# Fitting a nanobody to the loops of ribosomal protein uL24

A patch of acidic loops is awkward to bind: its carboxylates and exposed backbone are already well served by water, and a binder must compensate for whatever water it displaces. That was the problem on bacterial uL24, a protein of the large ribosomal subunit.

Target sequence: MTDNKKKSLHVKTGDRVIVTAGKDKGKTGNVKKAIPSEAKVIVEGVNMVTKAQKANPMLGIQGGLNKIEAPLDSSNVMVVCPSCEKPTRVGHEVKDGKKVRVCKKCGETLDV

Starting nanobody: EVQLVESGGGLVQAGGSLRLSCVASGIITSLNRMAWYRQPPGNERDWVATITRDRTYIADSVKGRFTVSRDNAKNTLYLQMNSLEPEDTATYYCWDRDRNIWGQGTLVTVSS

Predicted complex (target, then binder):
């Protein structure tokens, strides 16, 4: 039995989200990647970690500090509605046999 | 070549008005989900207004002063800005949500 890519998350790649908990609470960013199997998301500019890289002239590595986005728990983000620009819980409607996400605050679709 | 081209920016005194235009071309053949954003000098990009097929949404900070509209025959999005304040100084960008395409921006400077 093949699960066709996943568990469903309330957010999708490309959504704008706001962080609701933790050190980055209040920050917004676009979802770079959704990881449904782990219930995590990677959000641009959010959950930055610093990865030190030691210089290694034998390998041509200059060394320095790299900042990358680490995955964060999807329960700690809310979608920001692209139409009304408000953080919203995600509702659903069925239109023409298709389930679409809707903003619970203004009713506009959140679909892509 | 797909593009959004903003125009109509410039220097205006406080209390004045400007109308910005955003002309769409190429693969952008409809203006069903469009928005205006602005980036004040040294700050992050802020949402200003959204137009969907049926409705408009205006940020609270400019509600009552700014109006978004479109002319589908000219494939052009407009932002009418009235009662301008120095705080409205920014580069204004239009955004096509469905294709995730931004214009290059037009600078608005409001002097006191």
């Amino acid at each position: 039995m093949t699960d066709n890519k996943k568990k469903s998350l309330h957010v999708k790649t490309g959504d704008r989200v706001i962080v609701t908990a933790g050190k980055d609470k209040g920050k917004t960013g676009n979802v770079k990647k959704a990881i449904p199997s782990e219930a995590k998301v990677i959000v641009e500019g959010v959950n930055m970690v610093t990865k030190a890289q030691k210089a290694n002239p034998m390998l041509g590595i200059q060394g320095g500090l790299n900042k990358i986005e680490a995955p964060l728990d999807s329960s700690n983000v809310m979608v920001v509605c692209p139409s009304c620009e408000k953080p919203t819980r995600v509702g659903h409607e069925v239109k023409d046999g298709k389930k679409v996400r809707v903003c619970k605050k203004c009713g506009e679709t959140l679909d892509v | 070549e797909v593009q959004l081209v903003e125009s109509g920016g410039g220097l205006v005194q406080a209390g004045g008005s400007l109308r910005l235009s955003c002309v769409a071309s190429g693969i952008i053949t409809s203006l069903n989900r469009m928005a205006w954003y602005r980036q004040p000098p040294g700050n992050e990009r802020d949402w200003v207004a959204t137009i969907t097929r049926d409705r408009t949404y205006i940020a609270d900070s400019v509600k009552g002063r700014f109006t978004v509209s479109r002319d589908n025959a000219k494939n052009t999005l407009y932002l009418q800005m009235n009662s301008l304040e120095p705080e409205d100084t920014a580069t204004y960008y239009c955004w096509d949500r469905d294709r995730n395409i931004w214009g290059q921006g037009t600078l608005v400077t409001v002097s006191s």

Numbering runs sequentially along each chain, not by an antibody scheme. Every structure and binding outcome here was predicted, not measured.

The site comprised target P82 to E85, C106, and E108 to V112. The nanobody's framework residues Y37 and W47 met target E85, CDR2 lay across target S83, C84, C106 and E108, and CDR3 reached toward the target's C-terminal end. All mutations were made in the nanobody, each variant starting from the best design so far, called the parent.

## 1. T52Y and Y57F

In CDR2, T52 and Y57 both hydrogen-bonded to target E108, and Y57 also lay against target S83, C84 and C106. Predicted binding favored the parent by a wide margin. No reliable pose emerged. Extra bulk at 52 or lost hydrogen bonding could have been responsible, but the mutations were not separated.

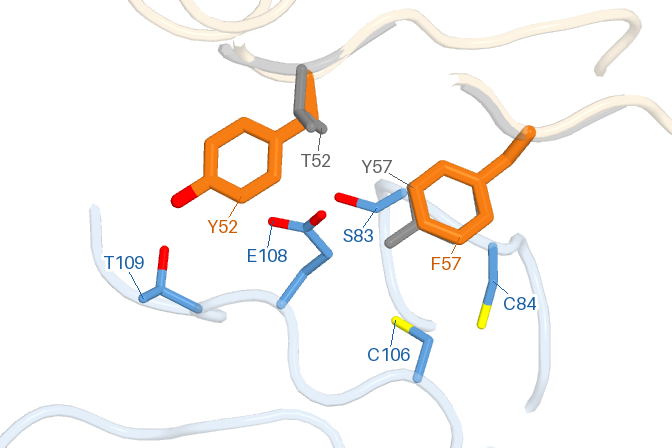
T52Y and Y57F are overlaid on the parent's pose near target S83, C84, C106 and E108, with old side chains gray, new ones orange and target residues blue. The close-ups each come from a single predicted structure, whose polar contacts are dashed; the description keeps to bonds found in a majority of the models.

## 2. R55Y

R55, in CDR2, hydrogen-bonded to the backbone of target C106. With tyrosine there, the modelled hold was much weaker. The binder could not be placed confidently, perhaps because a rigid, neutral ring lacks arginine's flexible reach and charge.

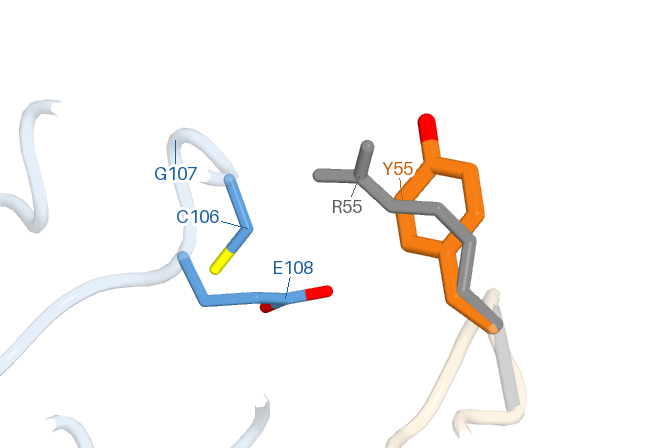
R55Y is overlaid on the parent's pose beside target C106, G107 and E108.

## 3. T52D

T52 rested against target E108 and hydrogen-bonded to it. With aspartate, the predicted complex seemed far more loosely bound. Its geometry was uncertain, plausibly because a hydrogen-bond donor had become a negative charge facing another carboxylate.

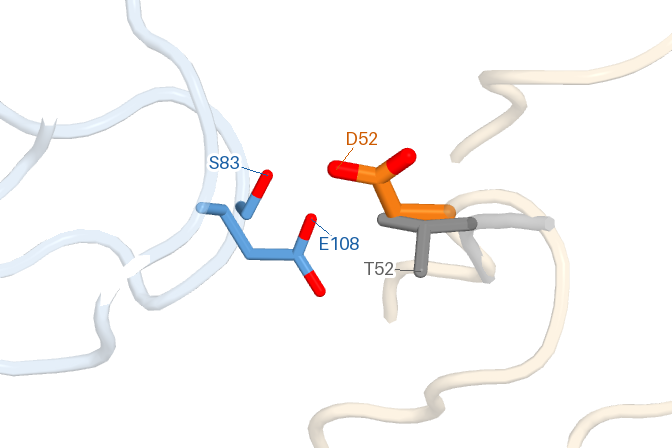
T52D is overlaid on the parent's pose near target S83 and E108.

## 4. R97N

R97, in CDR3, leaned on target P82 and hydrogen-bonded to the backbone of target T109 and D111. Under R97N, the interface was predicted to become much stronger, and this variant became the parent.

N97 only grazed target P82 and V112. However, R33 in CDR1 now settled against target P82 and S83 and hydrogen-bonded to S83. The shorter side chain may have made room for a better-placed arginine, a reminder that a residue with good contacts can still stand in a neighbor's way.

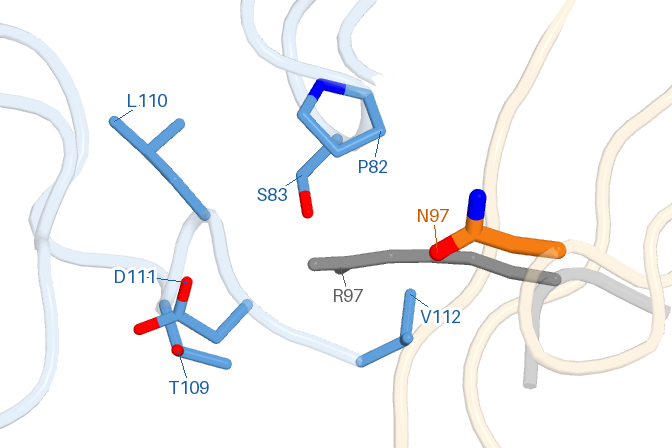
R97N is shown with target P82, S83 and T109 to V112.

## 5. R33V

Besides contacting target P82 and S83, R33 hydrogen-bonded to the backbone of target T109. Valine greatly reduced predicted binding. No dependable pose remained, presumably because a short hydrocarbon could neither span the two loops nor donate hydrogen bonds.

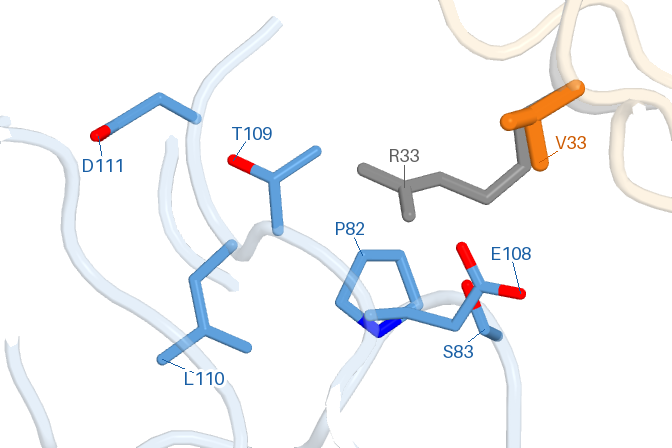
R33V is overlaid on the parent's pose near target P82, S83 and T109.

## 6. R33F and R55K

R33 bridged target S83 and T109, while R55 only brushed target E108 in this parent. The variant was expected to bind far worse. Its placement was unresolved. Lysine preserved the charge at 55 and phenylalanine removed the donors at 33, but either change could have contributed.

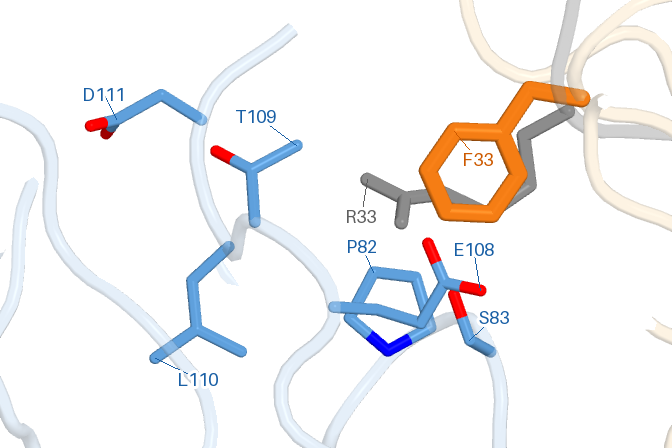
R33F is overlaid on the parent's pose near target P82, S83 and T109.

## 7. D98V

D98, in CDR3, made glancing contact with target V112. Predicted binding was roughly a tie, so the parent was kept. V98 had no consistent partner, suggesting that this position lay at the margin of the interface.

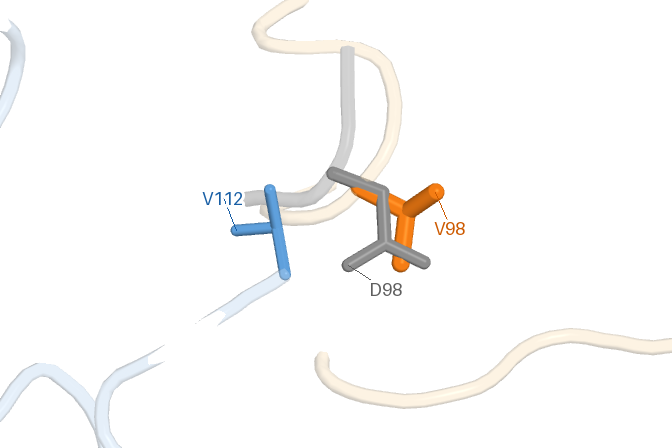
D98V is shown with target V112.

## 8. R55G

Glycine removed a side chain that scarcely reached target E108. The binder's computed hold was much weaker, with no trustworthy pose. So slight a contact did not explain the loss; longer-range attraction to the acidic site may have mattered, or glycine may have loosened CDR2.

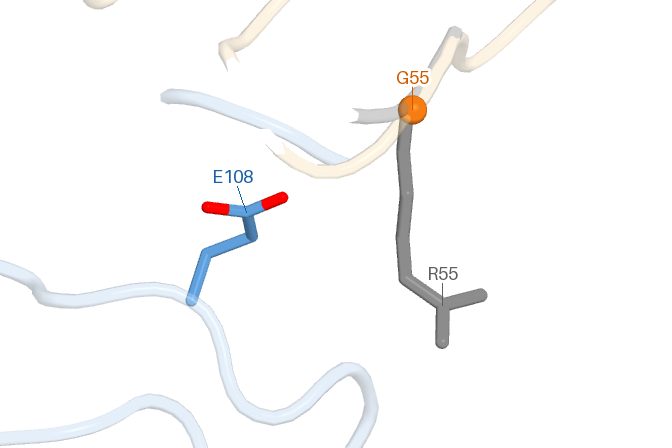
R55G is overlaid on the parent's pose beside target E108.

## 9. T50I

T50, in CDR2, sat against target S83 and hydrogen-bonded to its backbone. With isoleucine, the modelled complex seemed far less tightly bound. No clear arrangement emerged. Trading a hydroxyl for a larger hydrocarbon group probably crowded a close, polar contact.

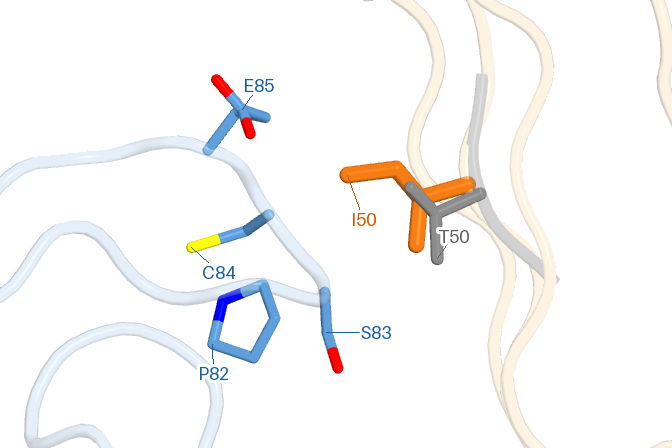
T50I is overlaid on the parent's pose near target P82 to E85.

## 10. T50W and N97A

T50 contacted target S83, and N97 lightly touched target P82 and V112. Under these mutations, the interface was predicted to become much weaker. The binder found no convincing position. Tryptophan may have been too large, although alanine's share was unknown.

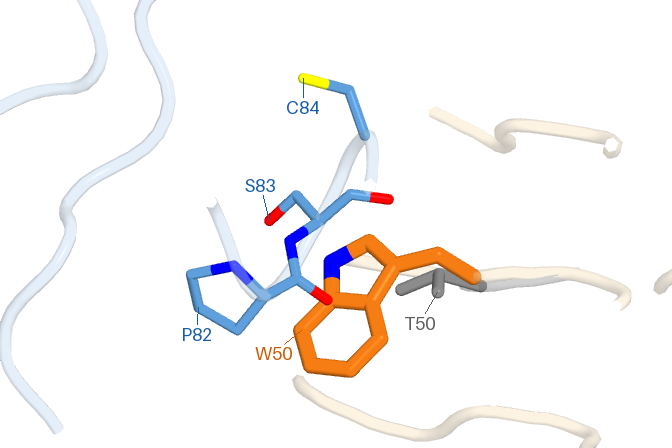
T50W is overlaid on the parent's pose near target P82, S83 and C84.

## 11. R33L and N97I

Both original residues met target P82, with R33 also bonding to target S83 and T109. The pair of mutations sharply reduced computed binding. No reliable contacts could be assigned. Hydrocarbons can suit a proline ring, but these probably left the adjacent polar groups unsatisfied.

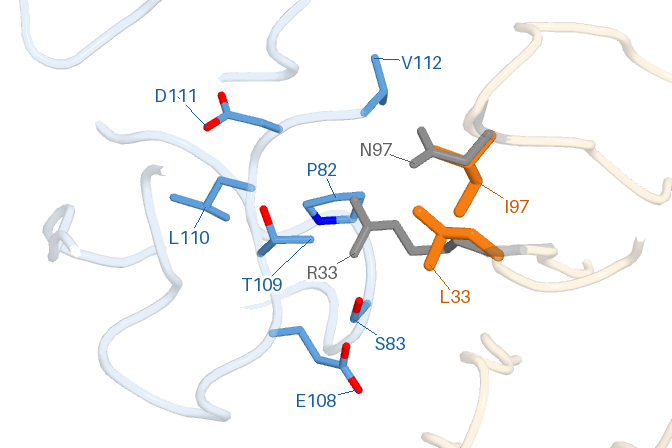
R33L and N97I are overlaid on the parent's pose near target P82, S83, T109 and V112.

## 12. R33T

Threonine offered a hydroxyl where R33 had hydrogen-bonded to target S83 and T109. The variant was predicted to bind much worse, and its pose was uncertain. Polarity alone apparently could not replace arginine's length and charge.

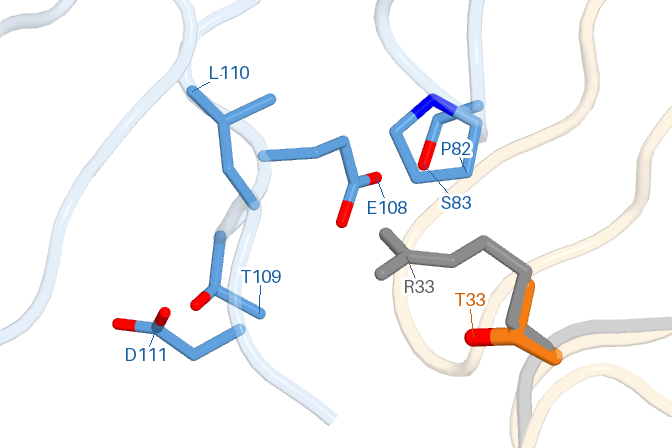
R33T is overlaid on the parent's pose near target P82, S83 and T109.

## 13. R33M and N97V

Methionine kept a long, flexible chain where R33 lay along target P82 and S83, while valine replaced N97 near target V112. The predicted advantage went heavily to the parent. No firm pose appeared, hinting that length without hydrogen-bond donors was insufficient, though N97V confounded that reading.

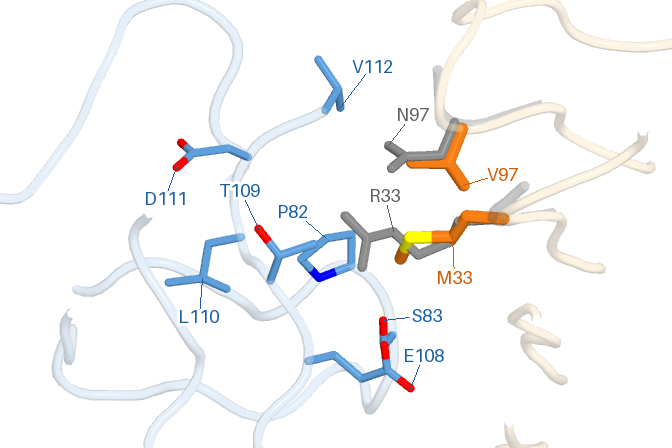
R33M and N97V are overlaid on the parent's pose near target P82, S83, T109 and V112.

## 14. R55Y and D98M

R55 and D98 just skimmed target E108 and V112, respectively. In this variant, the modelled hold was far weaker, without a credible pose. R55Y was the likelier cause, since it had been damaging alone in the starting design.

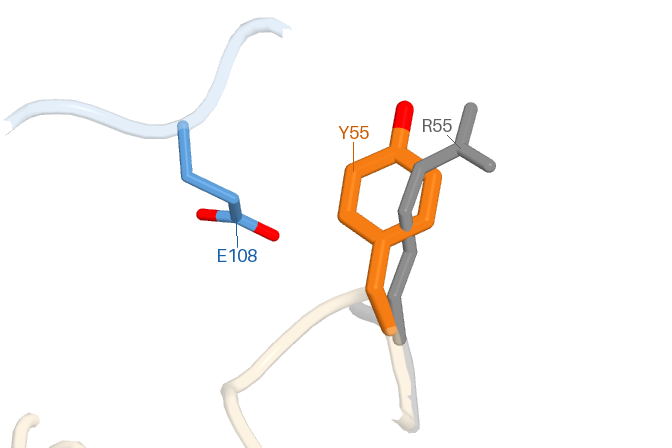
R55Y is overlaid on the parent's pose beside target E108.

## 15. N97L

N97 made only faint contact with target P82 and V112. With leucine, the predicted complex seemed much looser and had no well-defined pose. The contacts did not explain why. This result also meant that earlier double mutations involving 97 could not be blamed solely on the other position.

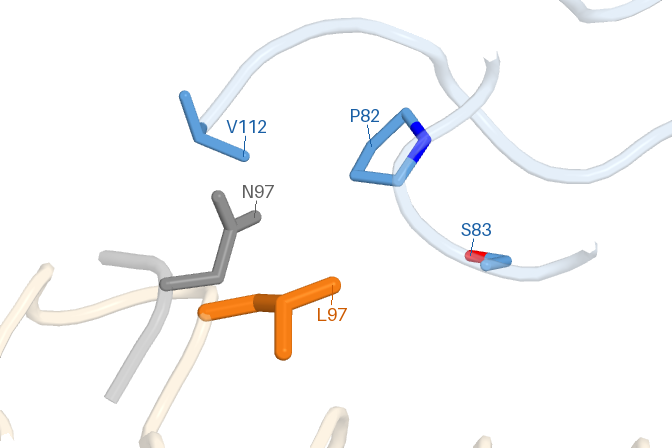
N97L is shown with target P82, S83 and V112.

## 16. R33L and Y57H

R33 linked target S83 and T109, while Y57 covered target S83, C84, C106 and E108. Under these mutations, the computed interface became far weaker. Placement was unreliable, possibly because both side chains that had spanned the two loops were shortened together.

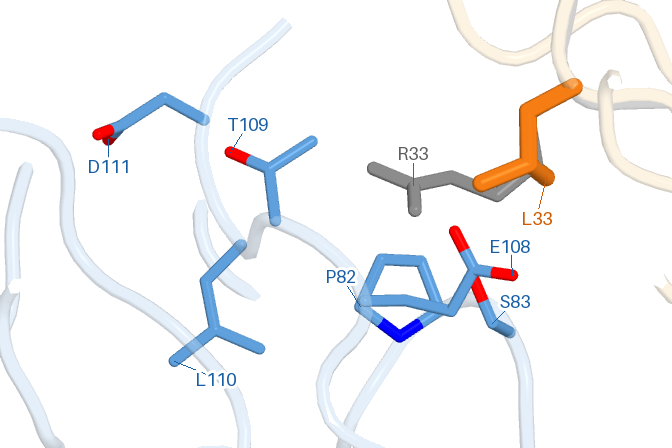
R33L is overlaid on the parent's pose near target P82, S83 and T109.

## 17. Y57F and D98K

Y57 lay across both target loops and hydrogen-bonded to target E108, while D98 grazed target V112. Together, the mutations improved predicted binding, and both were carried forward.

F57 kept the packing against target S83, C84, C106 and E108, suggesting that the ring mattered more than its hydroxyl. K98 made no persistent contact, but R33 gained a hydrogen bond to the backbone of target D111. Charge reversal may have suited the acidic surface, although neither mutation could be credited alone. In hindsight, T52Y was the likelier problem in the first variant.

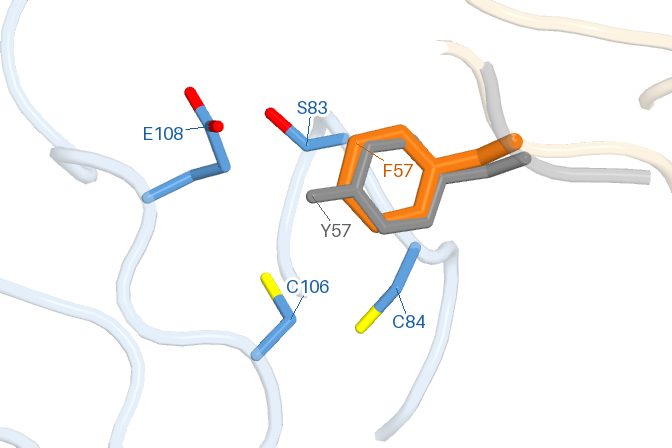
Y57F is shown with target S83, C84, C106 and E108.

## 18. T50L and F57R

T50 now rested on target S83 without its earlier hydrogen bond, and F57 covered target S83, C84, C106 and E108. The variant was expected to bind far worse. No secure pose resulted. Leucine may have crowded the serine, or arginine may have covered the cysteines poorly.

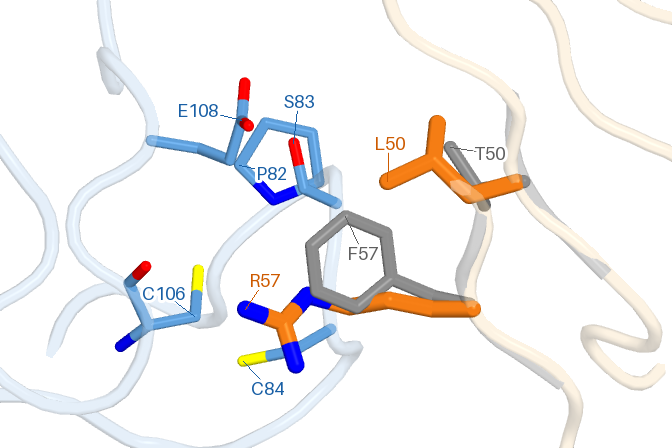
T50L and F57R are overlaid on the parent's pose near target S83, C84, C106 and E108.

## What the target asks of a binder

The best design was variant 17, carrying Y57F, R97N and D98K. It was predicted to bind far better than the starting nanobody, with moderate confidence in its interface.

Final sequence: EVQLVESGGGLVQAGGSLRLSCVASGIITSLNRMAWYRQPPGNERDWVATITRDRTFIADSVKGRFTVSRDNAKNTLYLQMNSLEPEDTATYYCWDNKRNIWGQGTLVTVSS

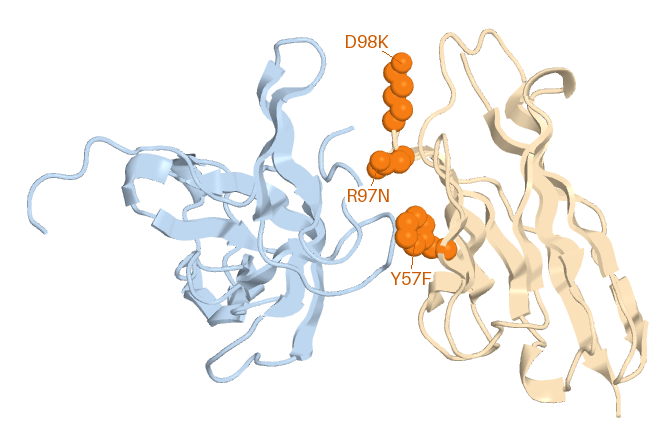
The final complex is shown with the target pale blue, the binder pale orange and the mutated side chains as orange spheres.

The predictions favored long, positive hydrogen-bond donors: R33 reaching target S83 and the backbone of T109 and D111, and R55 bonding to the backbone of target C106 while forming a salt bridge with target E108. They also favored a phenyl ring at 57 over the target's cysteines, and small, polar threonines at 50 and 52 against target S83 and E108. Framework Y37 hydrogen-bonded to target E85 and W47 lay against target C84 and E85, but neither was varied.

In CDR3, the predictions preferred asparagine at 97 to arginine or leucine, whereas 98 tolerated change. They argued against replacing R33 or R55, adding hydrophobic bulk at 50, or placing an acid, and probably a large ring, at 52.